# Reading a Helical Face: A Nanobody Against bS20

One glutamate on this target deserves a first look: it sits in a loop, while the rest of the site around it is helical. What should a binder place beside it, and what should cover the helices on either side?

The target is the small ribosomal subunit protein bS20 from Chlamydiota, and the binder is a nanobody. Structures and binding effects alike come from a prediction model's scoring of the interface; nothing here is measured.

Target sequence: MAEKEAKKKEKRSTAFKRDLQNRKKRADNRVFKSRVRTAIRRFEEVVAKNEQESVAETLSVVYALMDKGVKKGLYKLNMASRTKSRLAAKAARAK

Starting nanobody: DVQLQASGGGSVQAGGSLRLSCVASQNINDDNLMGWYRQVPGSQRERVALIFVDVERYAGSVEGRFTISRDNAKNSIYLQMNNLKPEDSAVYYCRAYLGRVYWGQGTQVTVSS

In silico complex, binder last:
Amino acid sequence: MAEKEAKKKEKRSTAFKRDLQNRKKRADNRVFKSRVRTAIRRFEEVVAKNEQESVAETLSVVYALMDKGVKKGLYKLNMASRTKSRLAAKAARAK
Amino acid sequence: DVQLQASGGGSVQAGGSLRLSCVASQNINDDNLMGWYRQVPGSQRERVALIFVDVERYAGSVEGRFTISRDNAKNSIYLQMNNLKPEDSAVYYCRAYLGRVYWGQGTQVTVSS
């Protein structure tokens, strides 16, 4: 639903339209970062529960999201690499 | 207790296509890690595909040929299998992490030359 409040929309300036686009981009980036945190939490949960088959799967998802975050410019390469390395060490100890 | 019902298997000639379905007995959402696995008698189950939110992961042997998808409104995930090869013959299982791991009963896929 949620689509059409402004049936008789006023025309808006280019600067206003650009500001709306920037707000949407920032919101989308916040959603992406939230999904990354959820994926990391899921990984840590399965490690803590000793769910061995899920450890590799959740780690693979986190890696994919970290790489996507670097590609999107949301994460620095070094930060993503450190996070991956820290989580990989956790997976190795859980075995 | 959650049940996963897998279906859509069958026999097909090499180069053919099949679509597998897996229906969960409870609601699923994007934050549920789900996937497809397969097993040939005498071997361990191998991961075929995973889906989490907008992330899809595939085994190298099926990448480009298989596509996993999810429809939360139908509590289902799917595996579209194109350009099937005899090596793809196996029992296919769906798997979901919903607080803990659940497995479906499997559906047989047989690809003949």

Numbering runs sequentially along each chain shown. The loop glutamate is the target's E51. Around it lie basic residues (R35, R42, K49), acidic ones (E45, E53, E57) and a greasy patch (A39, V61, A64, L65). Each variant below changes the best design so far, which at first is the starting nanobody.

## 1. F52T, V55L and R95G

In CDR2, the binder's F52 covers T38, A39 and V61, and V55 covers V61 and L65. In CDR3, R95 hydrogen-bonds to S54. What happens if all three change at once, to F52T, V55L and R95G?

The variant is predicted to bind far worse, so the best design so far stands. None of the three new residues gets a confident placement. Losing an aromatic ring and a charged side chain together may be costly, but the trio can't be untangled.

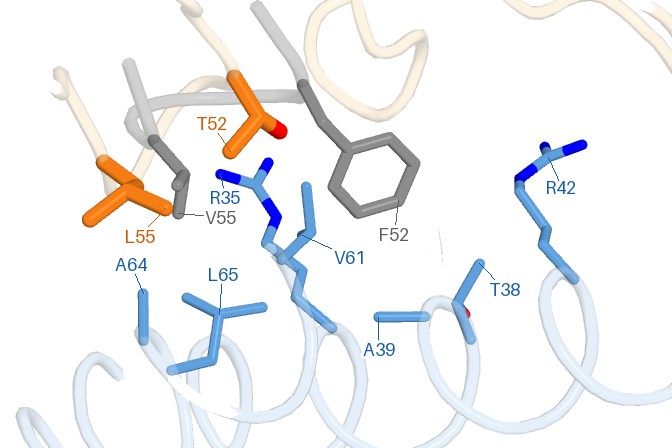
F52T and V55L, with old side chains gray, new ones orange, and target residues including T38, A39, V61 and L65 blue. Each close-up shows one of several predicted models, with close polar atoms joined by dashes; the description keeps to bonds found in a majority of the models.

## 2. Y97N

The binder's Y97, in CDR3, lies against the target's R42, E45 and V46. Can a small polar side chain do its work, as in Y97N?

By the score this variant is inferior, and the starting design is kept. The model can't place N97 with confidence. Asparagine has no ring to spread over R42 and V46, which is a likely reason for the predicted loss.

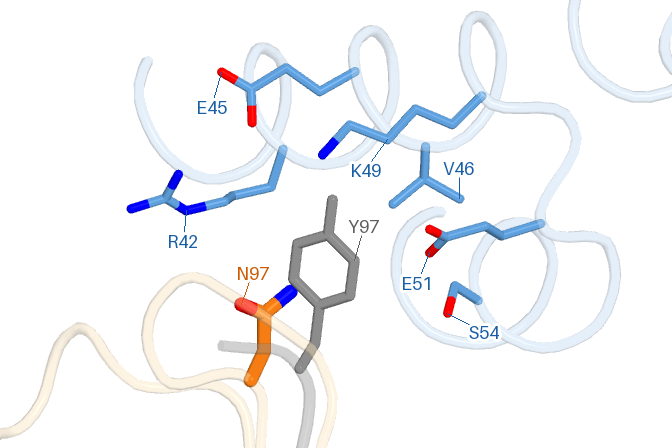
Y97N beside the target's R42, E45 and V46.

## 3. L33T

L33, in CDR1, rests on the target's E57. Does it matter that this residue is greasy? The substitution L33T asks exactly that.

The modelled interaction gets weaker, and L33 stays. T33 has no reliable pose. Threonine is smaller and more polar than leucine, so it probably offers less surface to bury here.

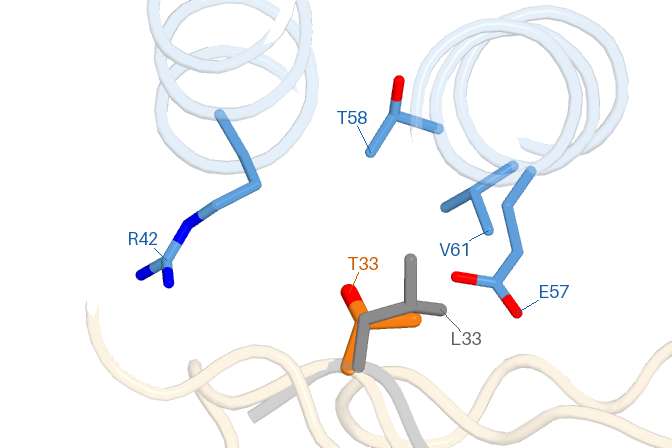
L33T near the target's E57, T58 and V61.

## 4. L33S, R95M and Y97F

Now three positions move together: L33S, R95M and Y97F. Phenylalanine keeps tyrosine's ring but drops its hydroxyl. Is that enough to hold the interface?

The score is about level with the best design so far, which is retained. F97 touches V46 and T58, M95 shifts to E57, and S33 makes little contact. Elsewhere, the binder's R47 gains a hydrogen bond to S60, while V55 lets go of L65. The gains may offset the losses, though no single substitution can be given the credit.

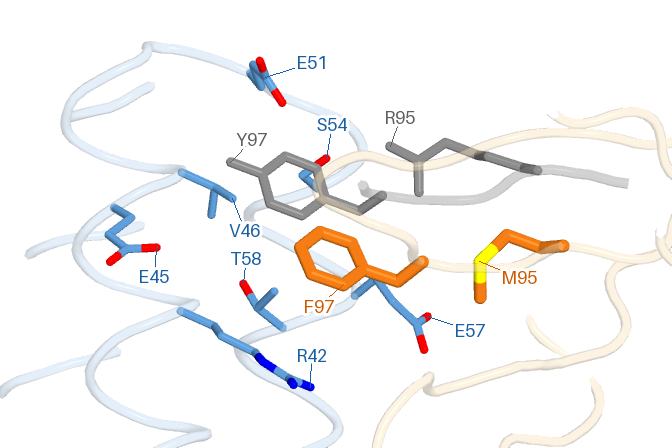
Y97F and R95M among target residues including V46, E57 and T58.

## 5. D31E

In CDR1, D31 touches the target's T38, and its backbone hydrogen-bonds to R42. Would a longer acid, D31E, reach more of the basic surface?

It does reach further, yet the predicted binding is essentially unchanged and D31 remains. E31 forms salt bridges with R41 and R42 and keeps the backbone bond. Meanwhile, the binder's D54 loses its salt bridge with K68, which may cancel part of the benefit.

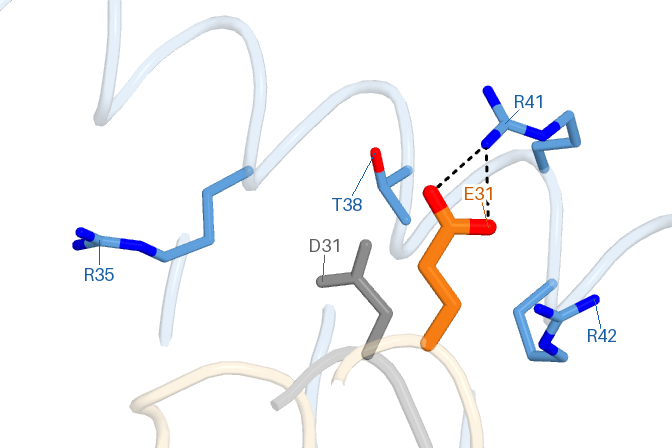
D31E facing the target's T38, R41 and R42.

## 6. L33Q, R95H and Y97F

Y97F returns, this time with L33Q and R95H. If the ring at 97 is kept, does the company it keeps matter?

This combination is expected to be a much weaker binder, and it is set aside. All three new residues lose their confident placement. Since Y97F also appeared in a variant that held level, the trouble may lie with glutamine, histidine or the combination; the contacts don't say which.

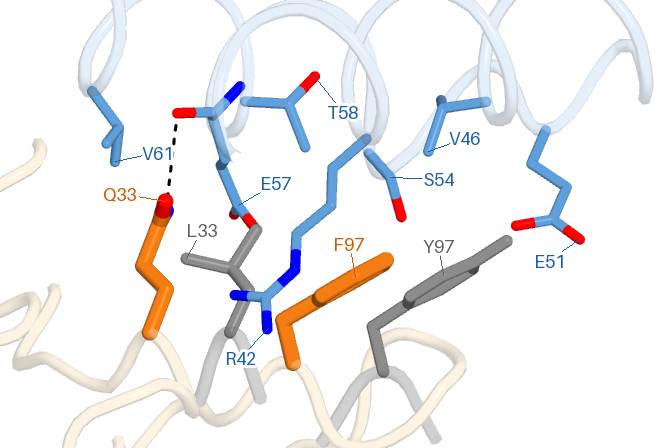
Y97F and L33Q near target residues including V46, E57 and V61.

## 7. L50K

The binder's L50, in CDR2, sits against the target's E57. A lysine there would put a positive charge near a negative one. Does L50K pay off?

A large predicted loss follows, and L50 stays. K50 finds no dependable pose, so the hoped-for attraction never appears in the model. Burying a charged chain where a greasy one sat is probably too expensive.

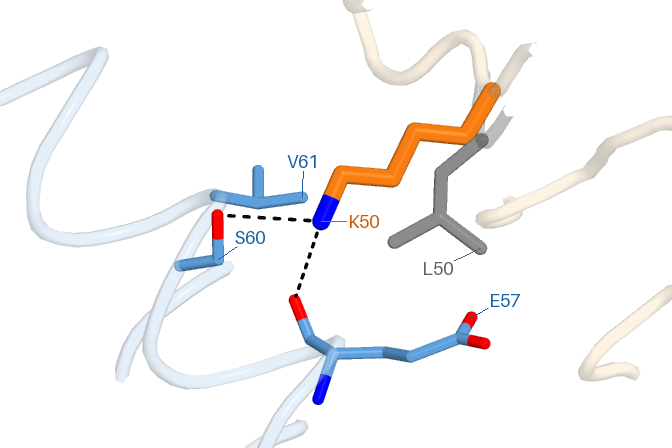
L50K beside the target's E57, S60 and V61.

## 8. G99D

The backbone of the binder's G99, in CDR3, hydrogen-bonds to the target's K49. Could an acidic side chain, G99D, add something to that basic neighbour?

The variant comes out roughly equal, so G99 is kept. D99 only grazes K49, and the backbone bond is no longer seen. F52 gains contact with R42, but D54 loses its link to K68. These small exchanges fit a flat result without proving its cause.

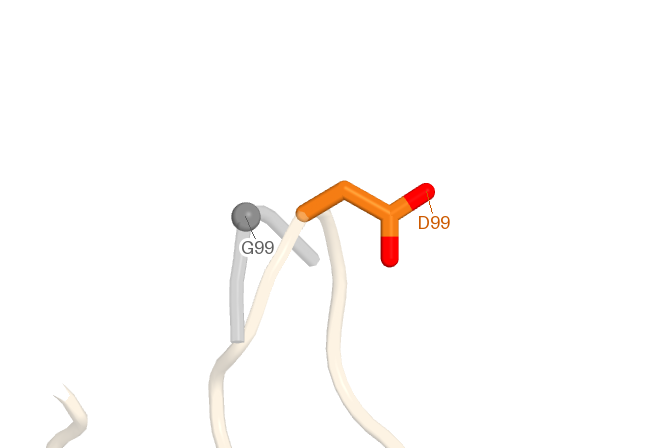
G99D, with no target residue close enough to be drawn.

## 9. Y97K

Position 97 again, alone: Y97K. The target's E45 is nearby, but so is R42. Which neighbour wins?

Neither, it seems: the variant is predicted to bind far worse, and Y97 remains. K97 has no trustworthy placement. As with asparagine, the ring is gone, and lysine also brings a positive charge close to R42, which may deepen the loss.

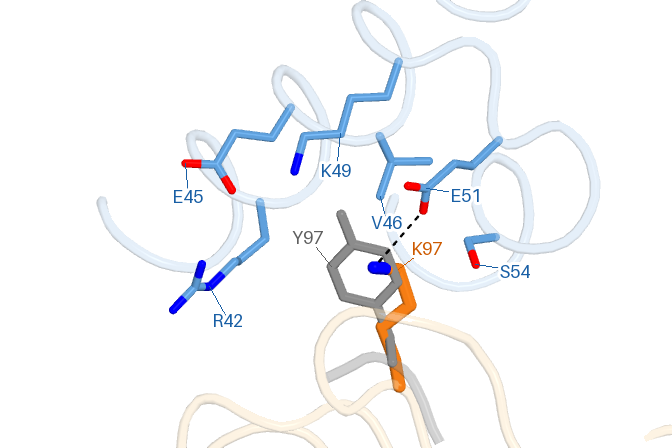
Y97K with target residues including R42, E45 and V46.

## 10. R57L, L98I and R100S

R57, in CDR2, hydrogen-bonds to the target's S60. In CDR3, L98 has no steady contact with the target and R100 just brushes E51. What if they become R57L, L98I and R100S?

The modelled interaction gets stronger. This is the new best design so far, and all three substitutions carry forward. L57 now covers S60, V61 and A64, a greasy match that plausibly helps. L98I and R100S show no clear change in their own contacts, but they came along too, so the credit stays shared.

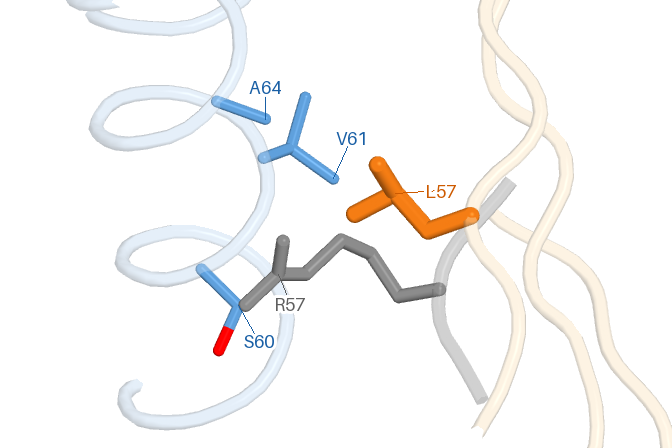
R57L over the target's S60, V61 and A64.

## 11. V101T

V101, late in CDR3, has only faint contact with the target's E51 and S54. Would a side chain of similar size that can hydrogen-bond do more, as in V101T?

Yes: it is superior by the score and becomes the best design so far, adding T101 to the earlier changes. T101 hydrogen-bonds to E51 and S54, its backbone also bonds to E51, and it touches E53. As the only substitution, it earns the predicted gain, probably through this new polar match.

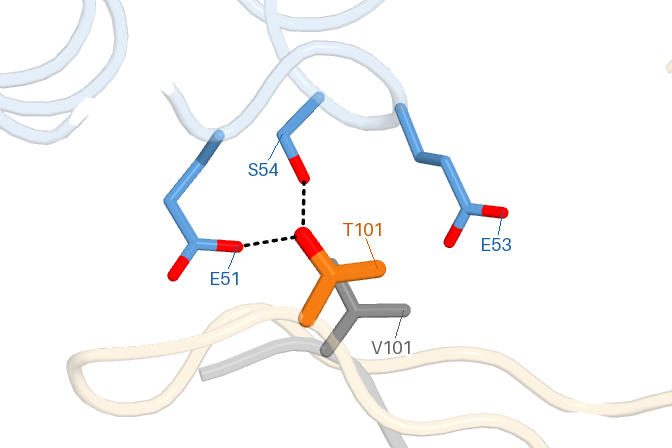
V101T beside the target's E51, E53 and S54.

## 12. D31S

Does D31 need its charge? D31S removes it.

Hardly anything changes in the prediction, and D31 is kept. S31 loses touch with T38 but hydrogen-bonds to R42 through its side chain, and the backbone bond to R42 persists. That shared backbone bond may be why both glutamate and serine are tolerated here.

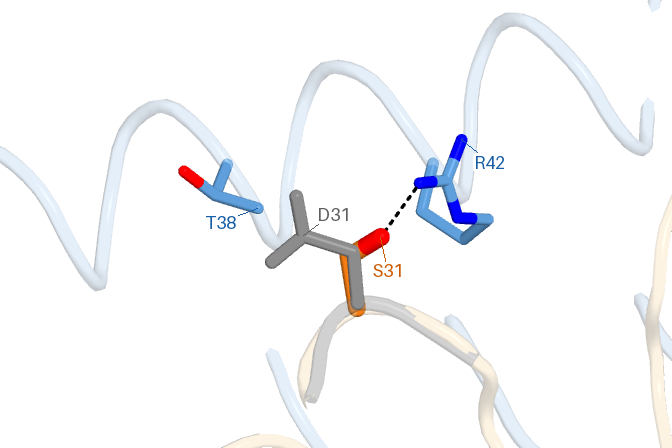
D31S near the target's T38 and R42.

## 13. L33T, V55I and Y97V

In the current design, Y97 also hydrogen-bonds to E45 and touches E51. What follows from L33T, V55I and Y97V together?

This variant is expected to be a weaker binder, and it is not adopted. V97 leaves the R42, E45, V46 and E51 group almost entirely, while I55 holds L65 and adds K68. Valine is greasy but has no ring or hydroxyl, a probable part of the loss; L33T may share the blame.

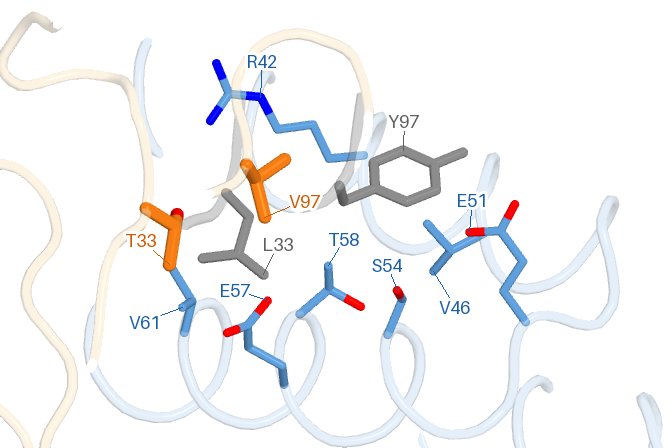
Y97V and L33T among target residues including R42, V46 and E57.

## 14. R57's successor: L57F, with R95L and G99T

L57 is greasy and fits its patch. Would a larger greasy residue fit better, if L57F arrives with R95L and G99T?

A steep predicted loss is the answer, and L57 stays. No new residue is confidently posed. R95L gives up a salt bridge with E57 and a hydrogen bond to the backbone of E53, so lost charge may contribute, but the three effects can't be separated.

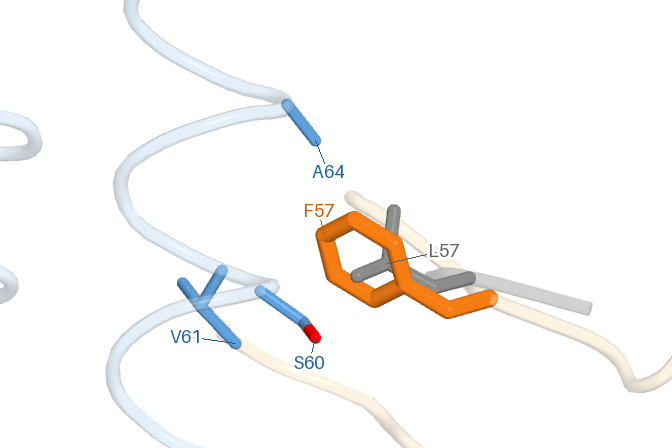
L57F near the target's S60, V61 and A64.

## 15. S100K

S100 hydrogen-bonds to the target's E51. Does an opposite charge, S100K, do better?

The score barely moves, and S100 remains. K100 still touches E51, but the hydrogen bond is gone and no salt bridge replaces it. One contact seems to be traded for another of similar worth.

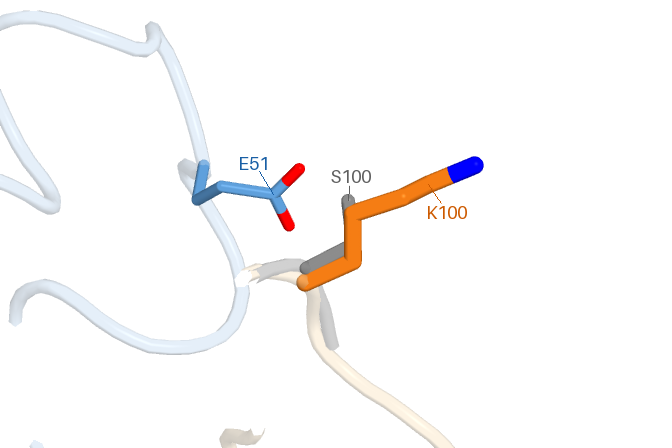
S100K beside the target's E51.

## 16. F52L, S100R and T101V

Next come F52L, S100R and T101V. Leucine is still greasy; is the ring at 52 dispensable?

The combination is inferior by the score and goes no further. L52 keeps A39 and V61 and gains R42, but loses T38. V101 gives up its hydrogen bonds to E51 and S54, the reverse of an earlier gain, so that substitution is a likely contributor. The part played by F52L stays open.

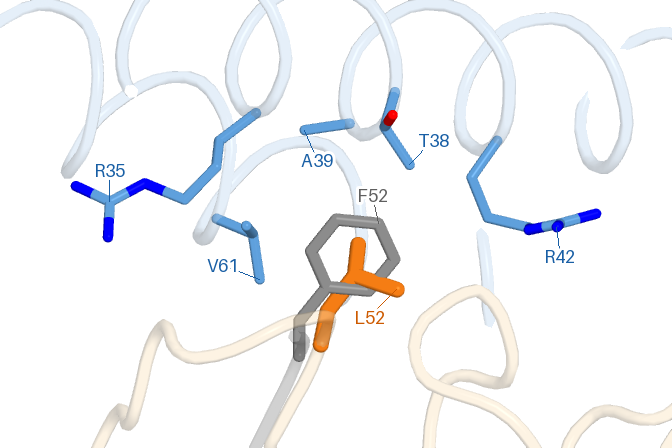
F52L with target residues including T38, A39, R42 and V61.

## 17. T101I

Is it the shape of T101 that matters, or its polarity? T101I keeps the branching and removes the hydroxyl.

The modelled interaction weakens, and T101 is retained. I101 only skims E51, E53 and S54, and the hydrogen bonds from S100 and W103 vanish as well. Polarity, then, is the likelier answer.

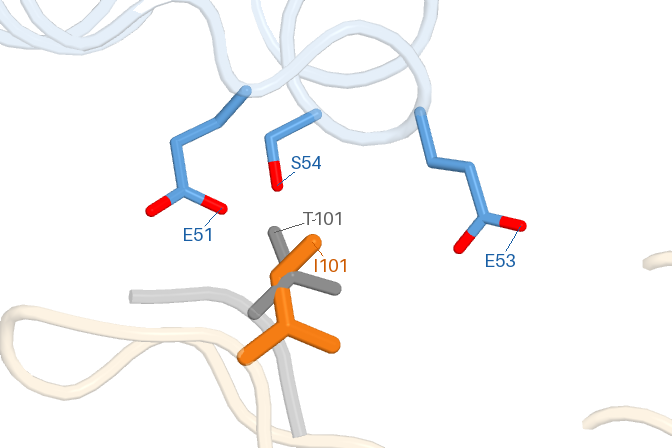
T101I near the target's E51, E53 and S54.

## 18. D54G

D54, in CDR2, forms a salt bridge with the target's R35. What does the design lose if D54G erases that side chain?

Surprisingly, it is predicted to bind far better, and D54G joins the best design so far. G54 hardly meets R35, but the backbone of neighbouring V53 now hydrogen-bonds to it, V53 reaches T38, and R47 touches E57. Some contacts of L57 and R95 are lost. Glycine's small size may let the loop settle closer, though the contacts alone don't explain so large a gain.

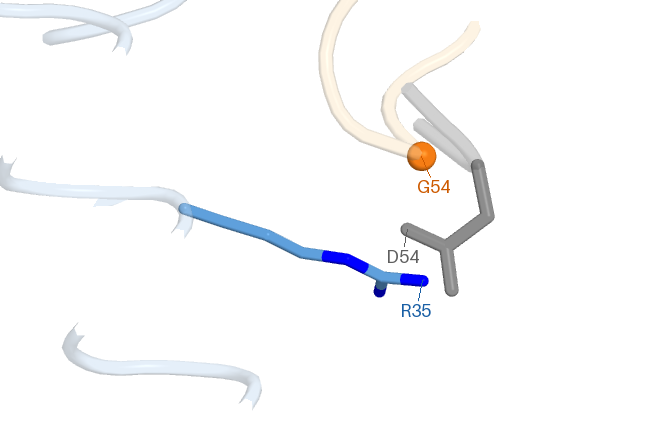
D54G beside the target's R35.

## What this target wants

The overall best design carries R57L, L98I, R100S, V101T and D54G, and its predicted binding is far stronger than the start's.

Final nanobody: DVQLQASGGGSVQAGGSLRLSCVASQNINDDNLMGWYRQVPGSQRERVALIFVGVELYAGSVEGRFTISRDNAKNSIYLQMNNLKPEDSAVYYCRAYIGSTYWGQGTQVTVSS

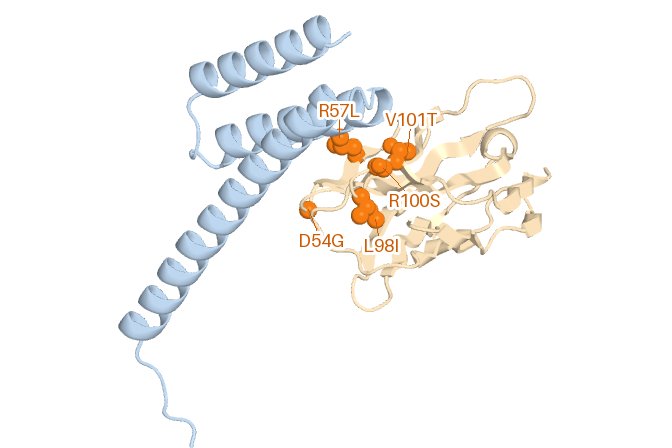
The whole final complex, with the target pale blue, the binder pale orange, and side chains that differ from the start as orange spheres.

The predictions favor an aromatic residue at binder position 97, over R42, E45 and V46: asparagine and lysine each fail alone, while phenylalanine holds level in one combination and fails in another. Position 101 wants a small hydrogen-bonding side chain for E51 and S54; threonine beats valine and isoleucine.

Greasy residues suit CDR2. L50 should not become lysine, and leucine at 57 looks good over S60 and V61, though it arrived in company. F52 and V55 cover the same patch, but were never tested alone. At 33, leucine beats threonine, yet serine is tolerated in one combination.

At 54, glycine is preferred to aspartate, a warning that a salt bridge in the model need not mean stronger predicted binding. R95 pairs with E57 and S54, but its own worth is unproven. Positions 31 and 100 are forgiving, as is 99 toward aspartate. Above all, avoid replacing the buried greasy or aromatic contacts with charge.